The target was a bacterial thioesterase superfamily protein.

Target sequence: MSETVQPPRNFDDANPEDGLGGALGIVRTLYMDAEKGRAAIECRAEMRMCHSGGVVQGGFVTGWIDAAMARAAMCATEFKQTPMSLEIKISFFRPAQPGLLKAEAWIERRGRSTMFLEGHLLDASGEVLAKGTSTVRMMPLIDMSKPRDKSVNG

Starting minibinder sequence: SLAQNFIKRIRDGKKVIKQIEEKIAKIKSGELKVSKDEAAKTEEDLEDLKPRLANLKHMFDEYLGFLQMRLMKEAGMTEDEALAYVKKLKAQL

All structures and binding effects described here were predicted by computation, and none was measured in a laboratory.

The first trial introduced Q68E into helix 2 of the binder, where Gln68 hydrogen-bonded to the backbone of target Arg9 and Phe11. Predicted affinity was lower, and the starting sequence remained the working design. The variant could not be placed reliably on the target. Glutamate lacks the amide group that lets glutamine donate hydrogen bonds, so the mutation probably removed a link to the target backbone.

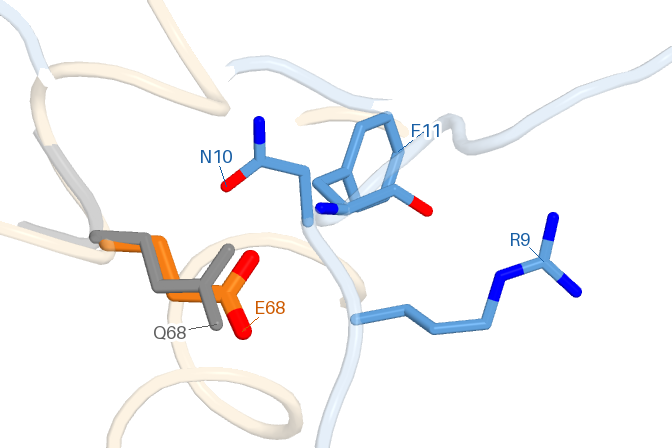
Q68E is shown laid onto the earlier design's pose, with the old side chain in gray, the new one in orange, and target Arg9, Asn10 and Phe11 in blue. Each close-up shows one of several predicted models, with close polar atoms joined by dashes; only those that persist from model to model count as bonds in the text.

Trial 2 tested L64M at a helix 2 leucine that rested against target Phe11. By the model, this variant was less likely to bind, and it was set aside. Its position on the target was uncertain, but a flexible methionine may have supported the aromatic ring less well than the branched leucine.

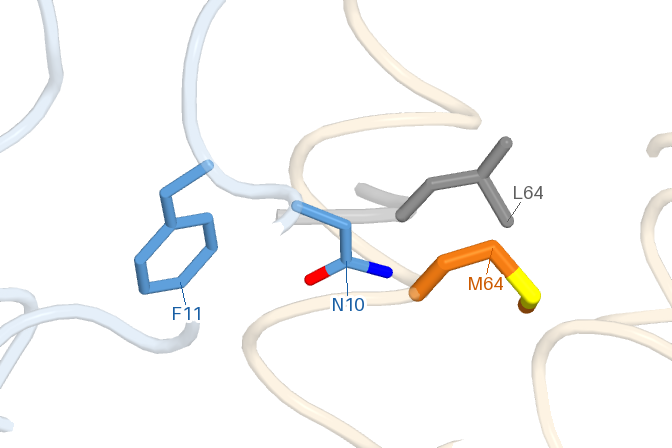
L64M is shown with target Asn10 and Phe11.

In trial 3, L53K replaced a helix 2 leucine in contact with target Met144. Predicted affinity was about the same, and the mutation was not kept. Lys53 still lay against Met144, presumably because the hydrocarbon part of lysine could stand in for leucine. Elsewhere, binder Asp80 gained a salt bridge to target Arg9.

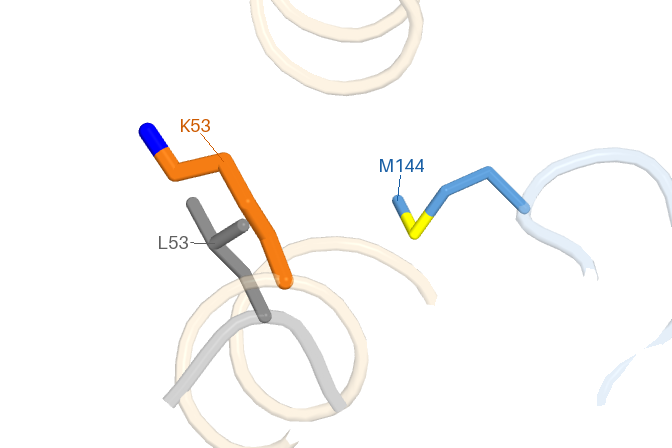
L53K appears beside target Met144.

Trial 4 made E62I in helix 2, where the glutamate lay against target Arg71 and Phe79 and formed a salt bridge with the arginine. The mutation was predicted to stabilize the complex and entered the working design. Ile62 kept both neighbors and also reached target Met32 and Met74. This largely nonpolar patch probably rewarded hydrophobic packing more than an ion pair that required a carboxylate to shed water.

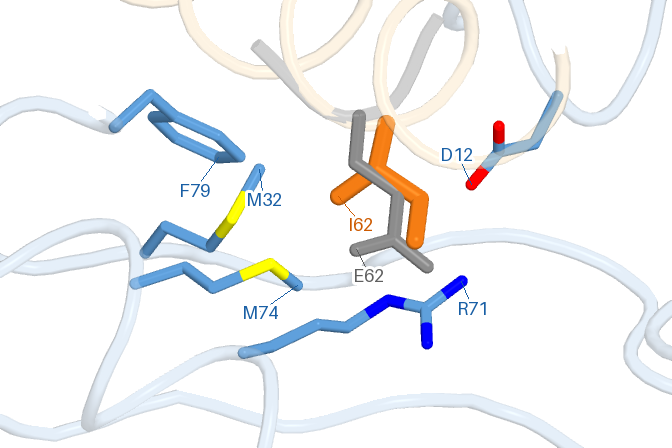
E62I is shown among target Asp12, Met32, Arg71, Met74 and Phe79.

Trial 5 combined K41S and M69I, both in helix 2. Lys41 only grazed target Pro147, whereas Met69 lay across target Thr29 and Tyr31. The pair made little difference by the score and was not retained. Neither new residue held a steady contact, and binder Arg9 stopped packing against target Leu141. The contacts did not explain why these losses were tolerated.

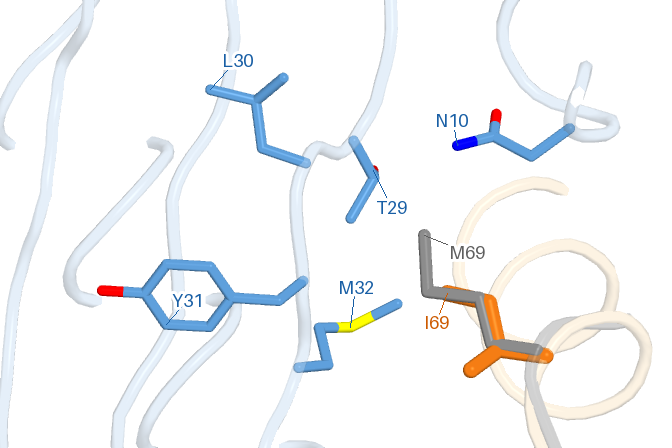
M69I is shown near target Thr29, Leu30, Tyr31 and Met32.

Trial 6 placed V86M in helix 3, at a valine that touched target Phe11. No appreciable change in affinity was expected, and valine stayed. Met86 met the same ring, while binder Leu83 gained a contact with target Arg9. The site appeared to accept a longer nonpolar side chain without benefiting from it.

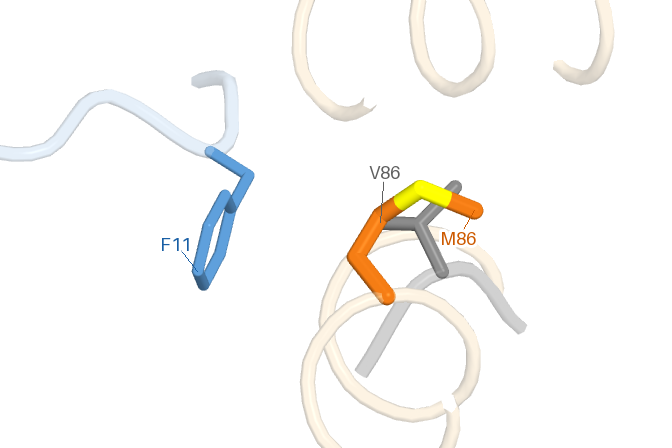
V86M is drawn next to target Phe11.

In trial 7, D80E lengthened the helix 3 aspartate that formed a salt bridge with target Arg9. The model rated the variant about as likely to bind, so the working design was unchanged. Glu80 had no lasting partner, and binder Arg52 came near the like charge of target Arg148. The lost salt bridge may have contributed little, as is common for ion pairs exposed to water.

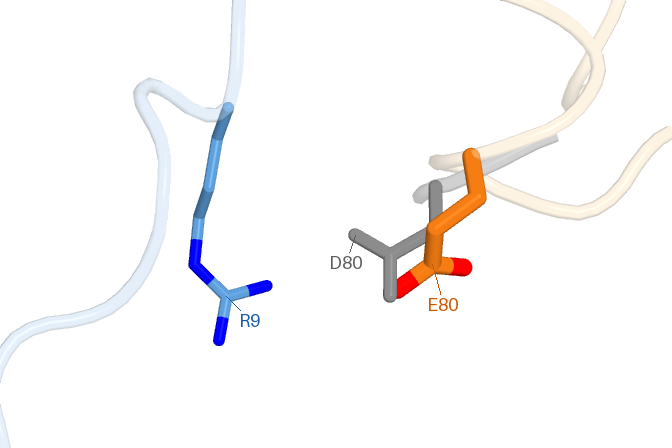
D80E is shown with target Arg9.

Trial 8 paired I17V in helix 1 with V86E in helix 3. Ile17 had no consistent contact with the target, while Val86 rested on target Phe11. Together the mutations were expected to reduce affinity, and both were dropped. Neither new side chain engaged the target, and the binder shifted: its Met59 left target Thr82, its Leu64 left target Phe11, and its Gln68 lost the hydrogen bond to the Phe11 backbone. A charge beside the aromatic ring was a plausible cause, although an effect of I17V could not be excluded.

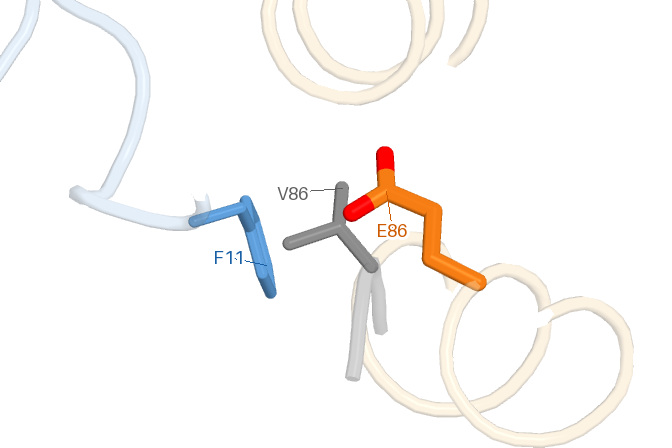
V86E appears alongside target Phe11.

Trial 9 introduced L2V near the start of helix 1, where the leucine leaned on target Phe79. Predicted affinity was higher, and the mutation was carried forward. Val2 only brushed target Glu78 and Phe79, but binder Phe6 now packed against Phe79. In helix 3, Lys90 gained a hydrogen bond to target Asn15 and Lys87 lost contact with target Phe11. The shorter side chain may have made room for the two phenylalanines to meet.

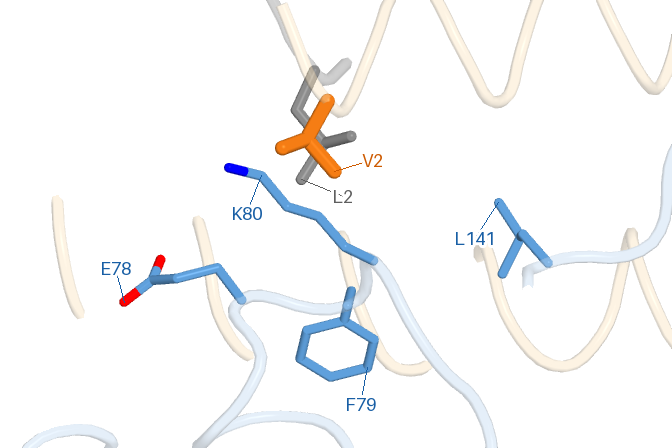
L2V is shown with target Glu78, Phe79, Lys80 and Leu141.

In trial 10, L64W substituted tryptophan for the helix 2 leucine that contacted target Phe11. The variant was inferior by the score and was discarded. Trp64 made only marginal contact with the ring. Binder Asp61 lost its contacts with target Phe11 and Asn15, and binder Arg9 lost its hydrogen bond to the backbone of target Ile142, although binder Val2 gained packing on target Phe79 and Lys80. Taken with L64M, this suggested that the position depended on leucine's shape as well as its hydrophobicity.

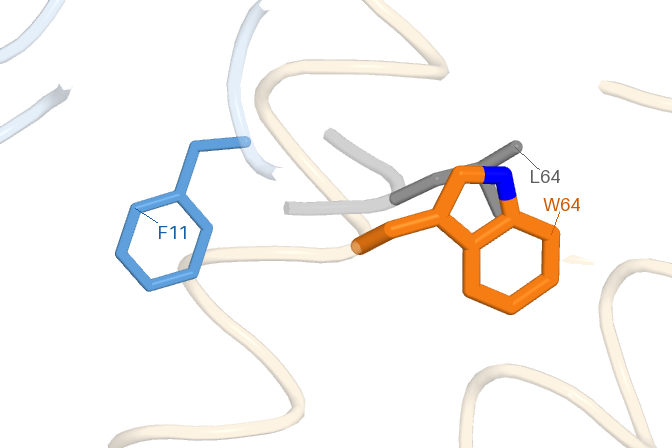
L64W is drawn beside target Phe11.

Trial 11 tested V2T at the valine that lightly touched target Glu78 and Phe79. The predicted stability of the complex was essentially unaltered, and Val2 was kept. Thr2 sat just as loosely against the same residues, while binder Glu79 lost contact with target Arg9. Because threonine and valine have nearly the same shape, size seemed to matter more here than polarity.

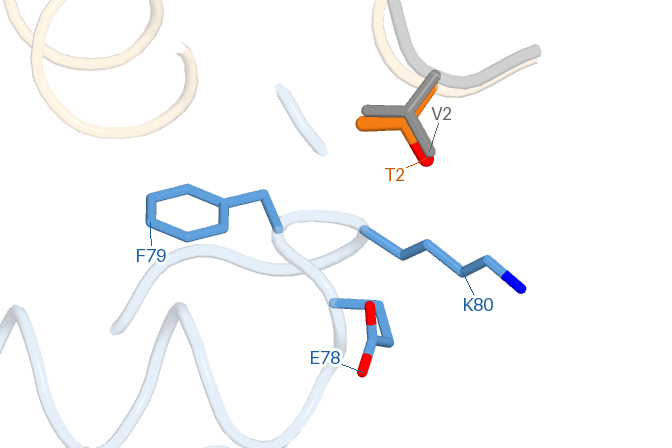
V2T is shown near target Glu78, Phe79 and Lys80.

Trial 12 made L49F in helix 2, at a leucine lying against target Met144. Predicted affinity stayed roughly level, and the mutation was not adopted. Phe49 contacted the same methionine and found no new partner, so the larger ring apparently added little useful surface.

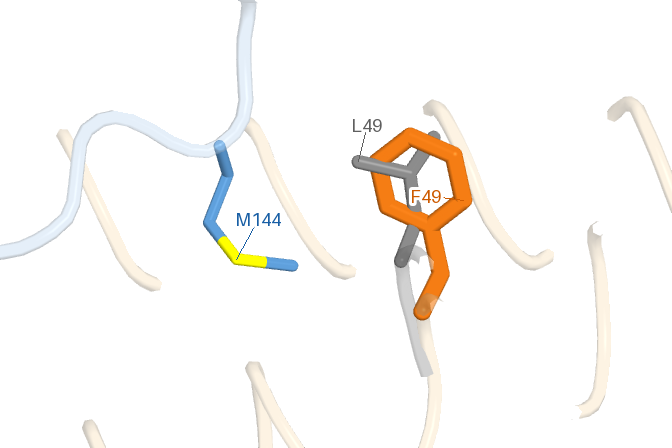
L49F appears with target Met144.

In trial 13, M59I replaced a helix 2 methionine that touched target Met74, Thr82 and Leu141. The variant was more likely to bind, by the model, and became the working design. Ile59 kept Met74 and Thr82 but no longer reached Leu141. Nearby, binder Asn55 and Leu56 gained packing on target Ile142, and binder Arg52 hydrogen-bonded to the backbone of target Asp143. The more compact side chain may have let this target loop settle closer to helix 2.

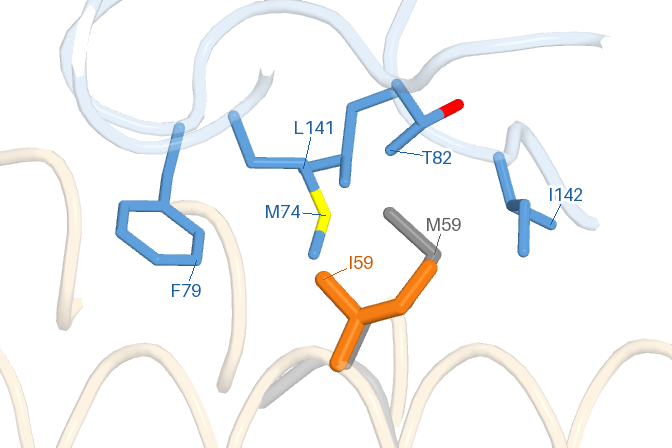
M59I is shown among target Met74, Phe79, Thr82, Leu141 and Ile142.

Trial 14 combined R52M and G65T in helix 2. Arg52 hydrogen-bonded to the backbone of target Asp143 and Lys146 and lay against Met144, while Gly65 scarcely reached target Phe11 and Met32. The pair was expected to enhance affinity, and both mutations joined the working design. Met52 packed against target Ile142, Met144 and Arg148, and Thr65 against target Met32. Binder Asp45 gained a salt bridge to target Arg148, and binder Val2 a contact with target Lys80. However, binder Asn55 left target Ile142, and binder Asp12 approached the like charge of target Asp143. Removing a positive charge near Arg148 and filling the space beside Met32 could each have helped, but neither mutation was tested alone.

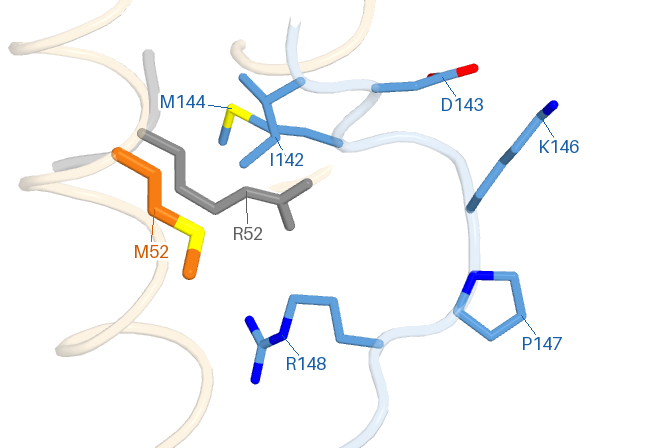
R52M is shown with target Ile142, Asp143, Met144, Lys146, Pro147 and Arg148.

Trial 15 introduced H58S and T65V, also in helix 2. His58 hydrogen-bonded to target Asp18 and touched Leu20, and Thr65 rested on target Met32. The variant was comparable by the score, and neither mutation was kept. Ser58 made no stable contact, whereas Val65 reached target Phe11, Thr29 and Met32. The salt bridge from binder Asp45 to target Arg148 disappeared. Extra packing at position 65 may have offset the losses, or both mutations may have been nearly neutral.

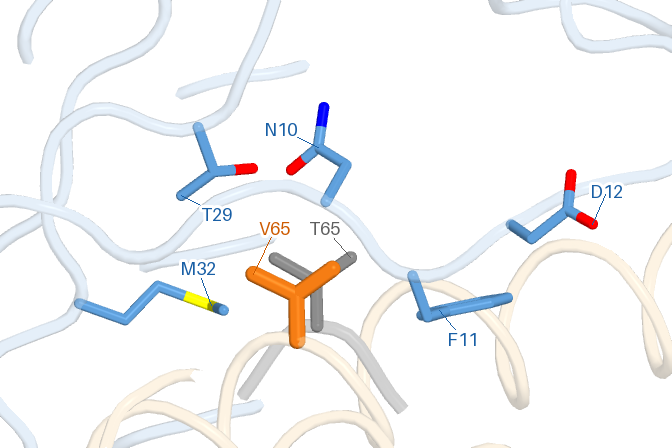
T65V is drawn with target Asn10, Phe11, Asp12, Thr29 and Met32.

In trial 16, L56R replaced the helix 2 leucine that sat against target Leu141 and Ile142. The mutation was predicted to destabilize the complex severely and was rejected. Arg56 contacted target Leu141 and Met144 and hydrogen-bonded to the Ile142 backbone, and binder Ile59 also reached Leu141. Binder Arg9, however, lost its hydrogen bonds to the backbone of Leu141 and Ile142, and binder Val2 left target Lys80. The new arginine probably put a charge in a nonpolar site and competed with binder Arg9 for the same stretch of backbone.

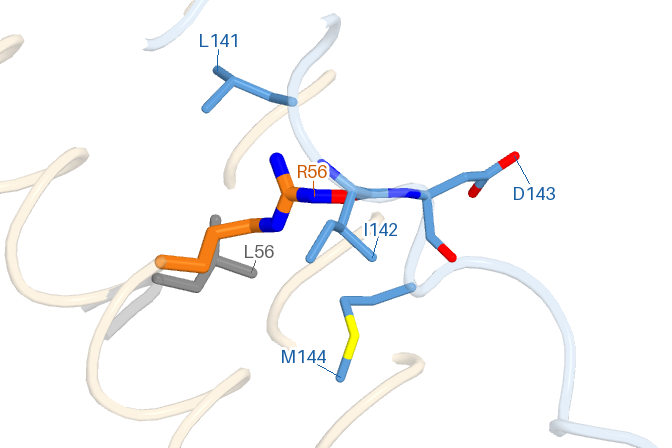
L56R is shown beside target Leu141, Ile142, Asp143 and Met144.

The best design overall was the one from trial 14, which carried L2V, R52M, M59I, E62I and G65T. Its predicted affinity was far higher than that of the starting design, and its interface was modelled with confidence.

Final sequence: SVAQNFIKRIRDGKKVIKQIEEKIAKIKSGELKVSKDEAAKTEEDLEDLKPMLANLKHIFDIYLTFLQMRLMKEAGMTEDEALAYVKKLKAQL

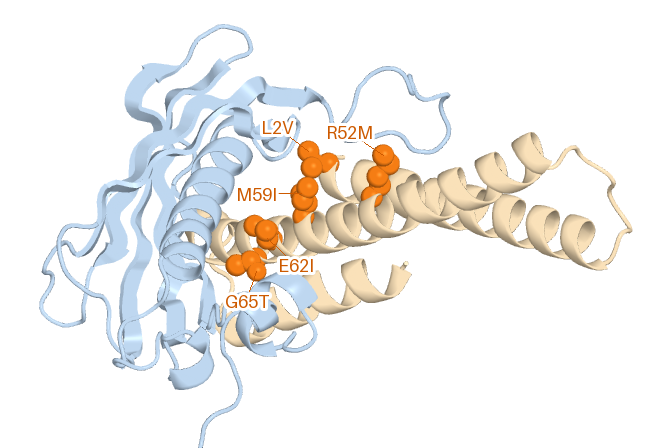
The whole final complex is shown with the target in pale blue, the binder in pale orange, and the side chains that differ from the start as orange spheres.

Overall, the predictions favored a binder whose helix 2 presented well-fitted nonpolar side chains to the target. Binder Ile59 and Ile62, alongside the untested Tyr63 and Phe66, covered the patch formed by target Met32, Met74, Phe79 and Thr82, and isoleucine at position 62 was preferred even at the cost of a salt bridge. At the edge of this patch, a small branched residue at binder position 2, either valine or threonine, was favored over leucine. Around target Phe11, the model preferred leucine at binder position 64, a hydrogen-bond-donating glutamine at 68 and probably a nonpolar residue at 86. Along the target loop from Leu141 to Arg148, it favored leucine at binder position 56, with binder Arg9 free to bond to the backbone. Methionine at position 52, facing that loop, and threonine at 65, facing target Met32, were favored as a pair.

Binder positions 49, 53 and 80 tolerated the mutations tried without any predicted gain. The predictions argued against arginine at 56 most strongly, and also against glutamate at 62 or 68, methionine or tryptophan at 64 and, less certainly, a negative charge at 86 beside target Phe11.